Minibinder designs against bacterial NADH-quinone oxidoreductase

The target is a bacterial NADH-quinone oxidoreductase, or possibly one domain of it.

Target sequence: MTVKPGELYQNRTFSKDELTQALHRVLDGLPYTLEEKVGELFILIDGPIVLEVCRRLNQELKFDYLKGLTAADYNDYLEVIYCLYSFDNAYSLIVKAKIDALDPRVDSVISIWTGVDLQEREAAEMYGIDFVGHPNLKKLLLEEGFEGFPLRKSFQLPVDEK

Starting binder sequence: SKAMNHLLNIISDAMLYLDDPDLHDELIDIGDYVIQNEDDIDYGYLIKVMKKLKKKIENIYARGDLNLYIAYAEYLKKEREAAQ

All structures and binding effects below are computational predictions, and none rests on an experiment.

The first design makes the change L68I in the starting binder, which serves as the template. L68, on binder helix 4, rests against target Y65, K67, Y85 and F87. The call for L68I is that predicted binding is sharply down. The variant has no reliable placement on the target. Isoleucine is as hydrophobic as leucine but branches closer to the backbone, so this largely aromatic patch probably selects for shape.

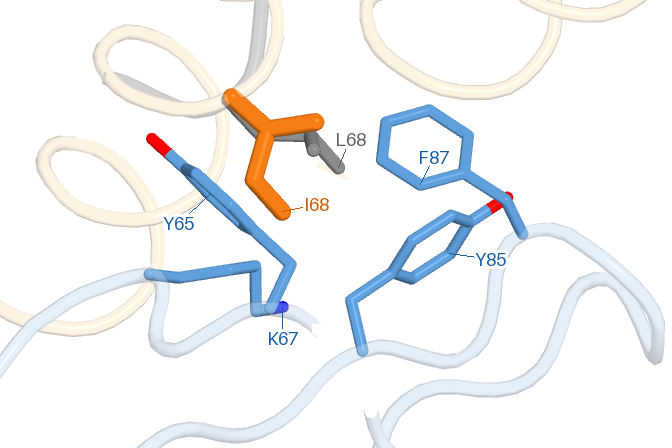
L68I laid onto the template's pose by target Y65, K67, Y85 and F87, with the old side chain gray, the new one orange and target residues blue. The close-ups each come from a single predicted structure, whose polar contacts are dashed; some don't hold up in repeat predictions, and the text doesn't count them.

L68N puts a polar amide in place of the same leucine, between target Y65, K67, Y85 and F87. With this change, the binder is predicted to hold the target far more loosely. No dependable complex emerges. Asparagine branches where leucine does, but likely makes a poor substitute for its nonpolar surface against the rings.

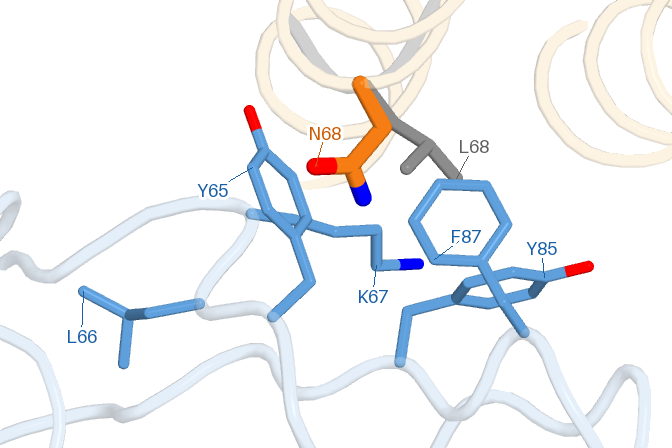
L68N overlaid on the template's pose, near target Y65, K67, Y85 and F87.

L68R brings a long, positively charged side chain to the spot where leucine meets the target's aromatic patch and K67. It is expected to hurt binding badly. The binder's position is again uncertain. Arginine can stack on aromatic rings, but here it may be too long, and its charge would lie near target K67.

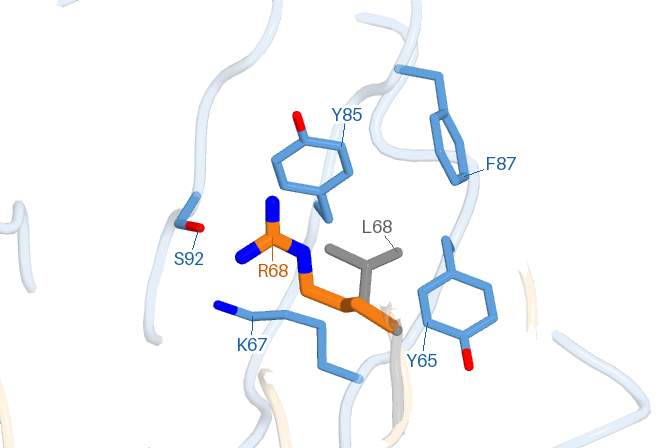
L68R overlaid on the template's pose, with target Y65, K67, Y85, F87 and S92.

S12E/I60S/D65Y alters both contacting helices. Binder S12, on helix 1, hydrogen-bonds to the backbone of target K4, G6 and E7. On helix 4, I60 touches target I81 and D65 forms a salt bridge with target K67. For this set, computed binding is far down. There is no trustworthy pose to inspect. The changes remove a small hydroxyl, a hydrophobic contact and a charge pair together, so the loss cannot be assigned to any one.

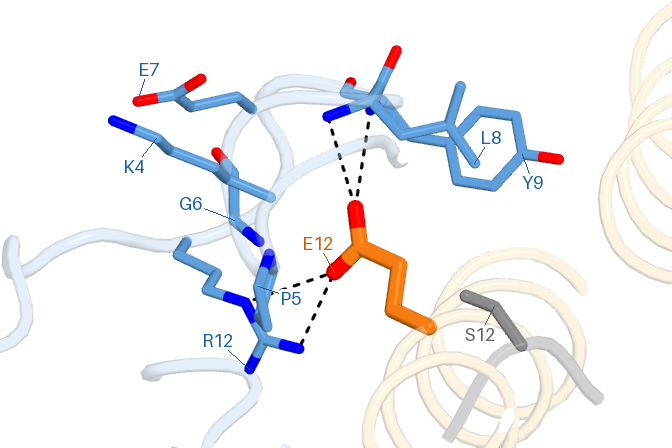
S12E beside the target loop from K4 to Y9.

N9D/S12V/L16Y stays within helix 1. Binder N9 hydrogen-bonds to the backbone of target Y9, S12 bonds to the target's N-terminal loop, and L16 lies against target P5, G6 and V38. This design is predicted to bind much more loosely than the template. It finds no well-defined position. Aspartate and valine lack the side-chain hydrogen-bond donors of the residues they replace, and tyrosine adds bulk, any of which could be responsible.

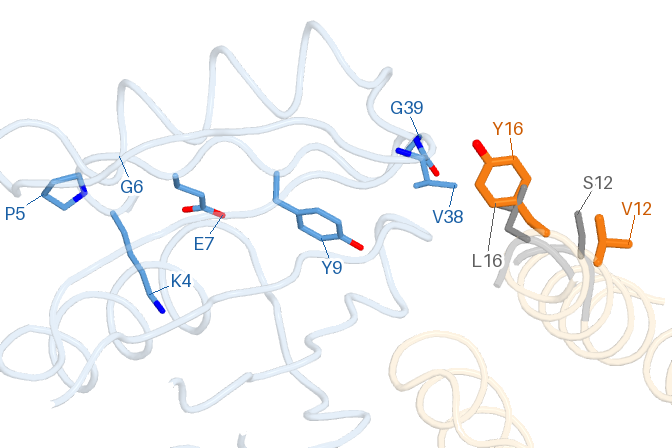
S12V and L16Y near target K4, P5, G6, E7 and V38.

Y61V shrinks a helix 4 residue whose ring covers target F42, I81, C83 and I94, all on strands. The change hurts predicted binding. The modelled complex is unreliable, but valine is probably too short to span this hydrophobic stretch of sheet.

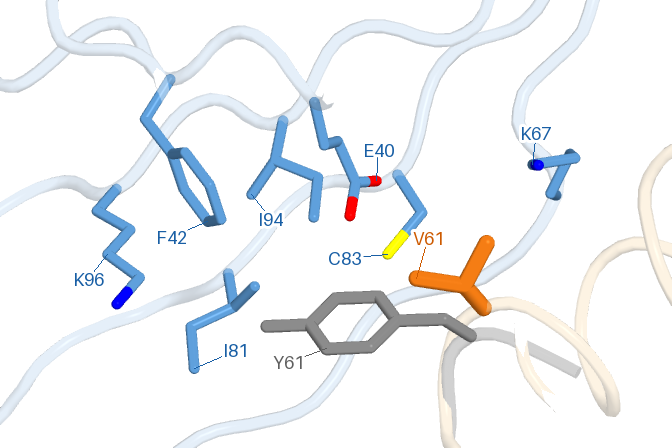
Y61V facing target F42, I81, C83 and I94.

L8E replaces a helix 1 leucine that leans on target Y9. Here the call is a steep drop in predicted binding. The binder has no convincing placement. A carboxylate is costly to bury and probably cannot stand in for a hydrophobic contact with the tyrosine ring.

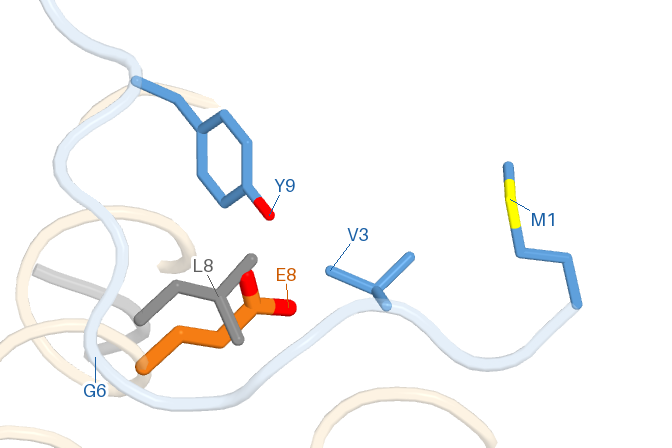
L8E with target M1, V3, G6 and Y9.

D13E lengthens an acidic side chain on helix 1 by one methylene. In the template, D13 sits close to the like charge of target E40. With D13E, the binder is predicted to bind more tightly. E13 is still near E40, but now packs against it, forms a salt bridge with target K67 and hydrogen-bonds to target S92. The extra reach seems to give the carboxylate partners that outweigh the repulsion. This design becomes the template.

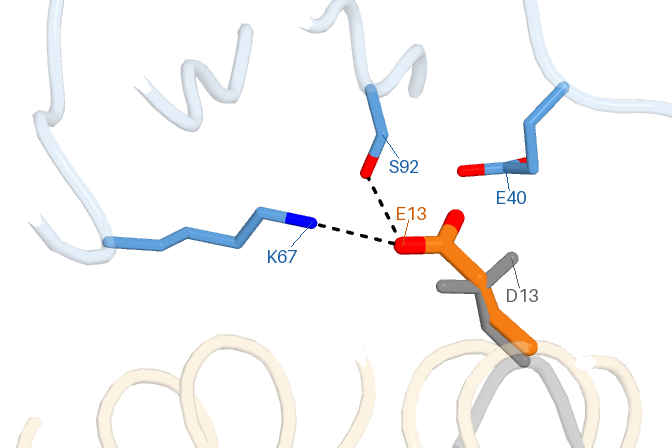
D13E among target E40, K67 and S92.

L68D, made on the new template, puts an acid where leucine contacts target Y65, K67, Y85 and F87. It is expected to do serious harm to binding. No reliable pose is found, so nothing suggests a useful pairing with target K67. Together with the isoleucine, asparagine and arginine variants, this implies that the site needs both leucine's shape and its hydrophobicity.

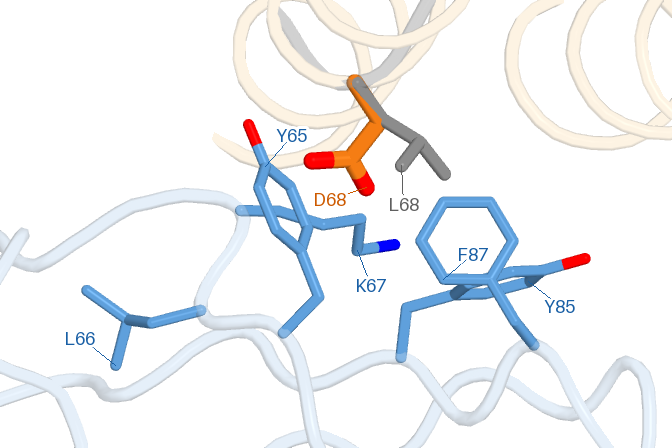
L68D laid onto the template's pose, next to target Y65, K67, Y85 and F87.

S12L changes only the serine that bonds to the backbone of target K4, G6 and E7. For S12L, predicted binding is down. L12 touches target V3 and P5, but the hydrogen bonds are gone, including one between the binder's own backbone and target G6. Binder N5, I11 and M15 also lose contact with target Q10, V3 and P5, respectively. The larger side chain likely holds the loop away from the helix, and its new packing does not make up for that.

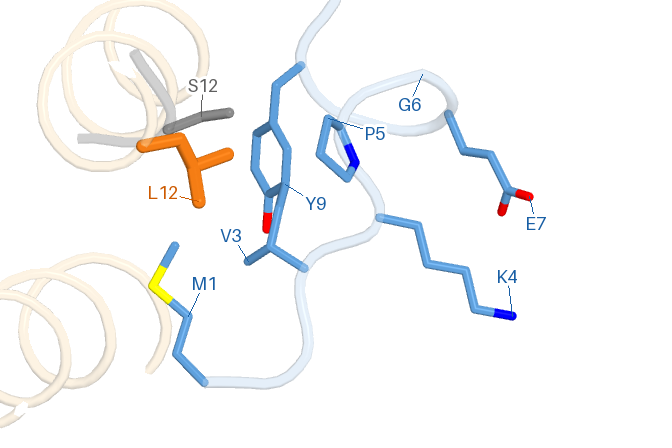
S12L against target V3, K4, P5, G6 and E7.

I11F enlarges the neighboring residue on helix 1, which packs against target V3. This variant is modelled as binding far more loosely. F11 only grazes V3, so the ring may fit poorly where isoleucine sat, although that small difference in contact does not explain so large a drop.

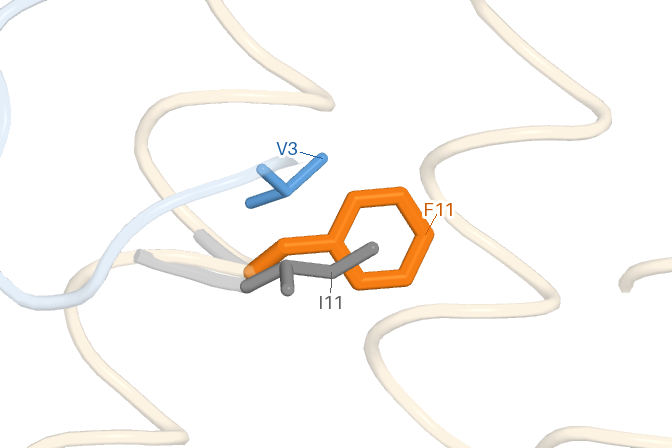
I11F beside target V3.

N5Q/L8F/L16Q changes positions along helix 1. In the current template, binder N5 touches target Y9 and Q10, L8 touches target Y9, and L16 touches target P5, G6 and E40. The combination helps predicted binding greatly. F8 spreads across target M1, T2, V3, L8 and Y9. Q16 keeps the contact with P5 and G6 and adds a hydrogen bond to the backbone of target V38, while Q5 only brushes the target around Y9 to R12 and at A90. Elsewhere, binder M4 gains contact with target Y9, and binder M15 and I28 with target V3.

The phenyl ring plausibly gathers the target's N-terminal segment into a hydrophobic cluster, while the amide at position 16 satisfies an exposed backbone group. None of these changes is tested alone, so the credit belongs to the set. All are carried forward, with D13E, as the new template.

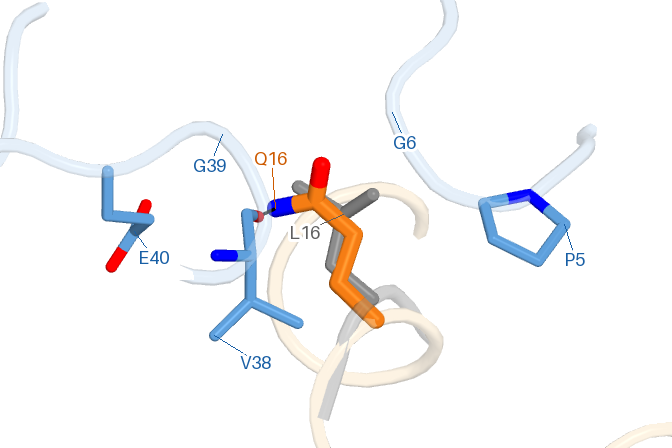
L16Q near target P5, G6, V38, G39 and E40.

H6K/G64S/A71Y comes next. Binder H6, on helix 1, lies against target Y85, F87 and A90, with hydrogen bonds to Y85 and the F87 backbone. On helix 4, G64 hardly reaches target K67, and A71 touches target Y65. The call for these changes is that computed binding falls a long way. K6 retains only the bond to the F87 backbone. S64 now packs against target K67 and C83, and Y71 against target Y65 and F87, but the binder shifts: its M4 loses target Y9, and its F8 loses target M1 and Y9. Losing the histidine ring, or adding bulk under helix 4, could be what unseats helix 1.

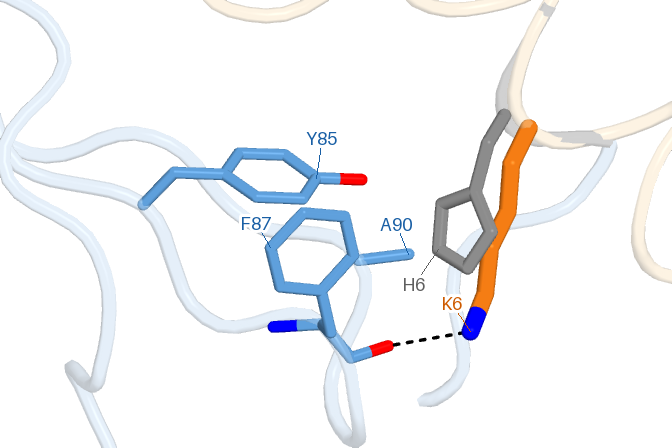
H6K with target Y85, F87 and A90.

H6E/N9Y/S12F replaces polar residues along helix 1. Binder H6 bonds to target Y85 and F87, N9 touches target L8 and bonds to the backbone of target Y9, and S12 bonds to target K4, G6 and E7. The resulting binder is predicted to hold on much more loosely. Its placement is not dependable. Large rings at positions 9 and 12 would likely crowd the target loop, in keeping with S12L, but the individual effects are not separated.

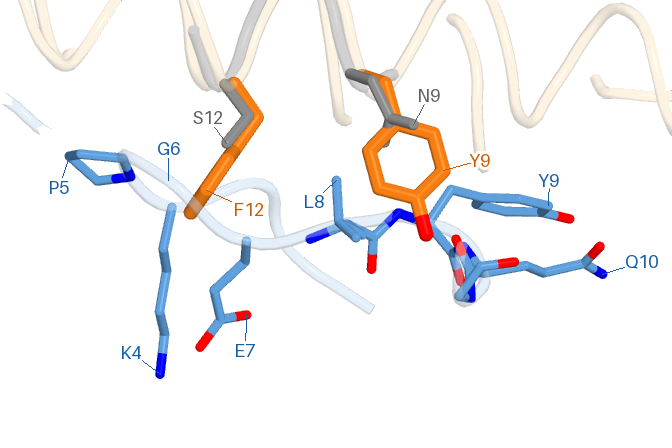
S12F and N9Y overlaid on the template's pose, along the target loop from K4 to N11.

S1G/M50Y/N67Q is spread across the binder. S1, at its N-terminus, makes only faint contact with target Y9, and M50, on helix 3, has no consistent target contact. N67, on helix 4, hydrogen-bonds to the backbone of target K67. These changes are expected to hurt binding severely. No credible pose results. A longer amide may miss the backbone bond, and tyrosine at position 50 could disturb the binder's own fold.

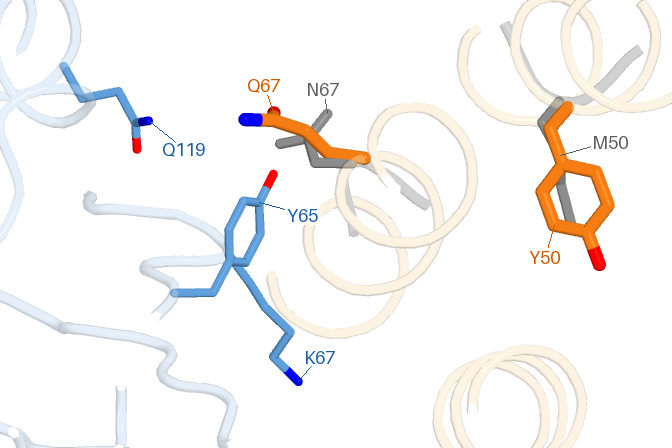
N67Q and M50Y, shown with target Y65, K67 and Q119.

S1G/N67Q/R80Q again replaces the serine near target Y9 and the asparagine bonded to target K67, this time with a helix 4 arginine that has no lasting target contact. Predicted binding is far down for this combination. Q67 just skims target Y65 and K67 without the hydrogen bond, and neither G1 nor Q80 engages the target steadily. Binder M4, N9 and M15 lose their packing on target Y9, L8 and V3, respectively. The missing bond at position 67 is a plausible cause, but both designs with N67Q also contain S1G, so it is not isolated.

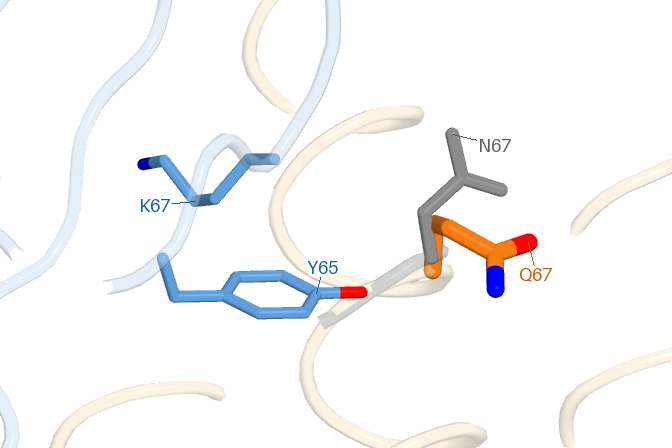
N67Q next to target Y65 and K67.

The best design overall is N5Q/L8F/D13E/L16Q. It is predicted to bind far better than the starting binder, and its interface is modelled with confidence.

Final binder sequence: SKAMQHLFNIISEAMQYLDDPDLHDELIDIGDYVIQNEDDIDYGYLIKVMKKLKKKIENIYARGDLNLYIAYAEYLKKEREAAQ

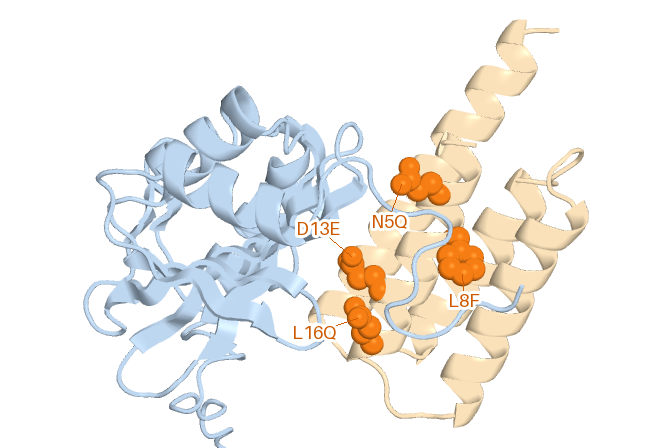
The whole final complex, with the target pale blue, the binder pale orange and side chains that differ from the start as orange spheres.

The predictions favor a binder whose helix 1 lies closely along the target's N-terminal loop. That means a small hydrogen-bonding serine at position 12, isoleucine rather than phenylalanine at 11, and a hydrophobic residue at 8. Phenylalanine at 8 does best, as part of a set with glutamines at 5 and 16. At position 13, glutamate is preferred to aspartate, apparently because it reaches target K67 and S92.

On helix 4, the predictions favor a large ring at position 61 over target F42, I81, C83 and I94, and leucine at 68 against target Y65, K67, Y85 and F87. Binder H6, N9, I60, D65 and N67 also look worth keeping, though the evidence comes only from their contacts and from combined changes. The changes to avoid are extra bulk at 11 or 12, an acid at 8, a short side chain at 61, and polar, charged or beta-branched replacements at 68.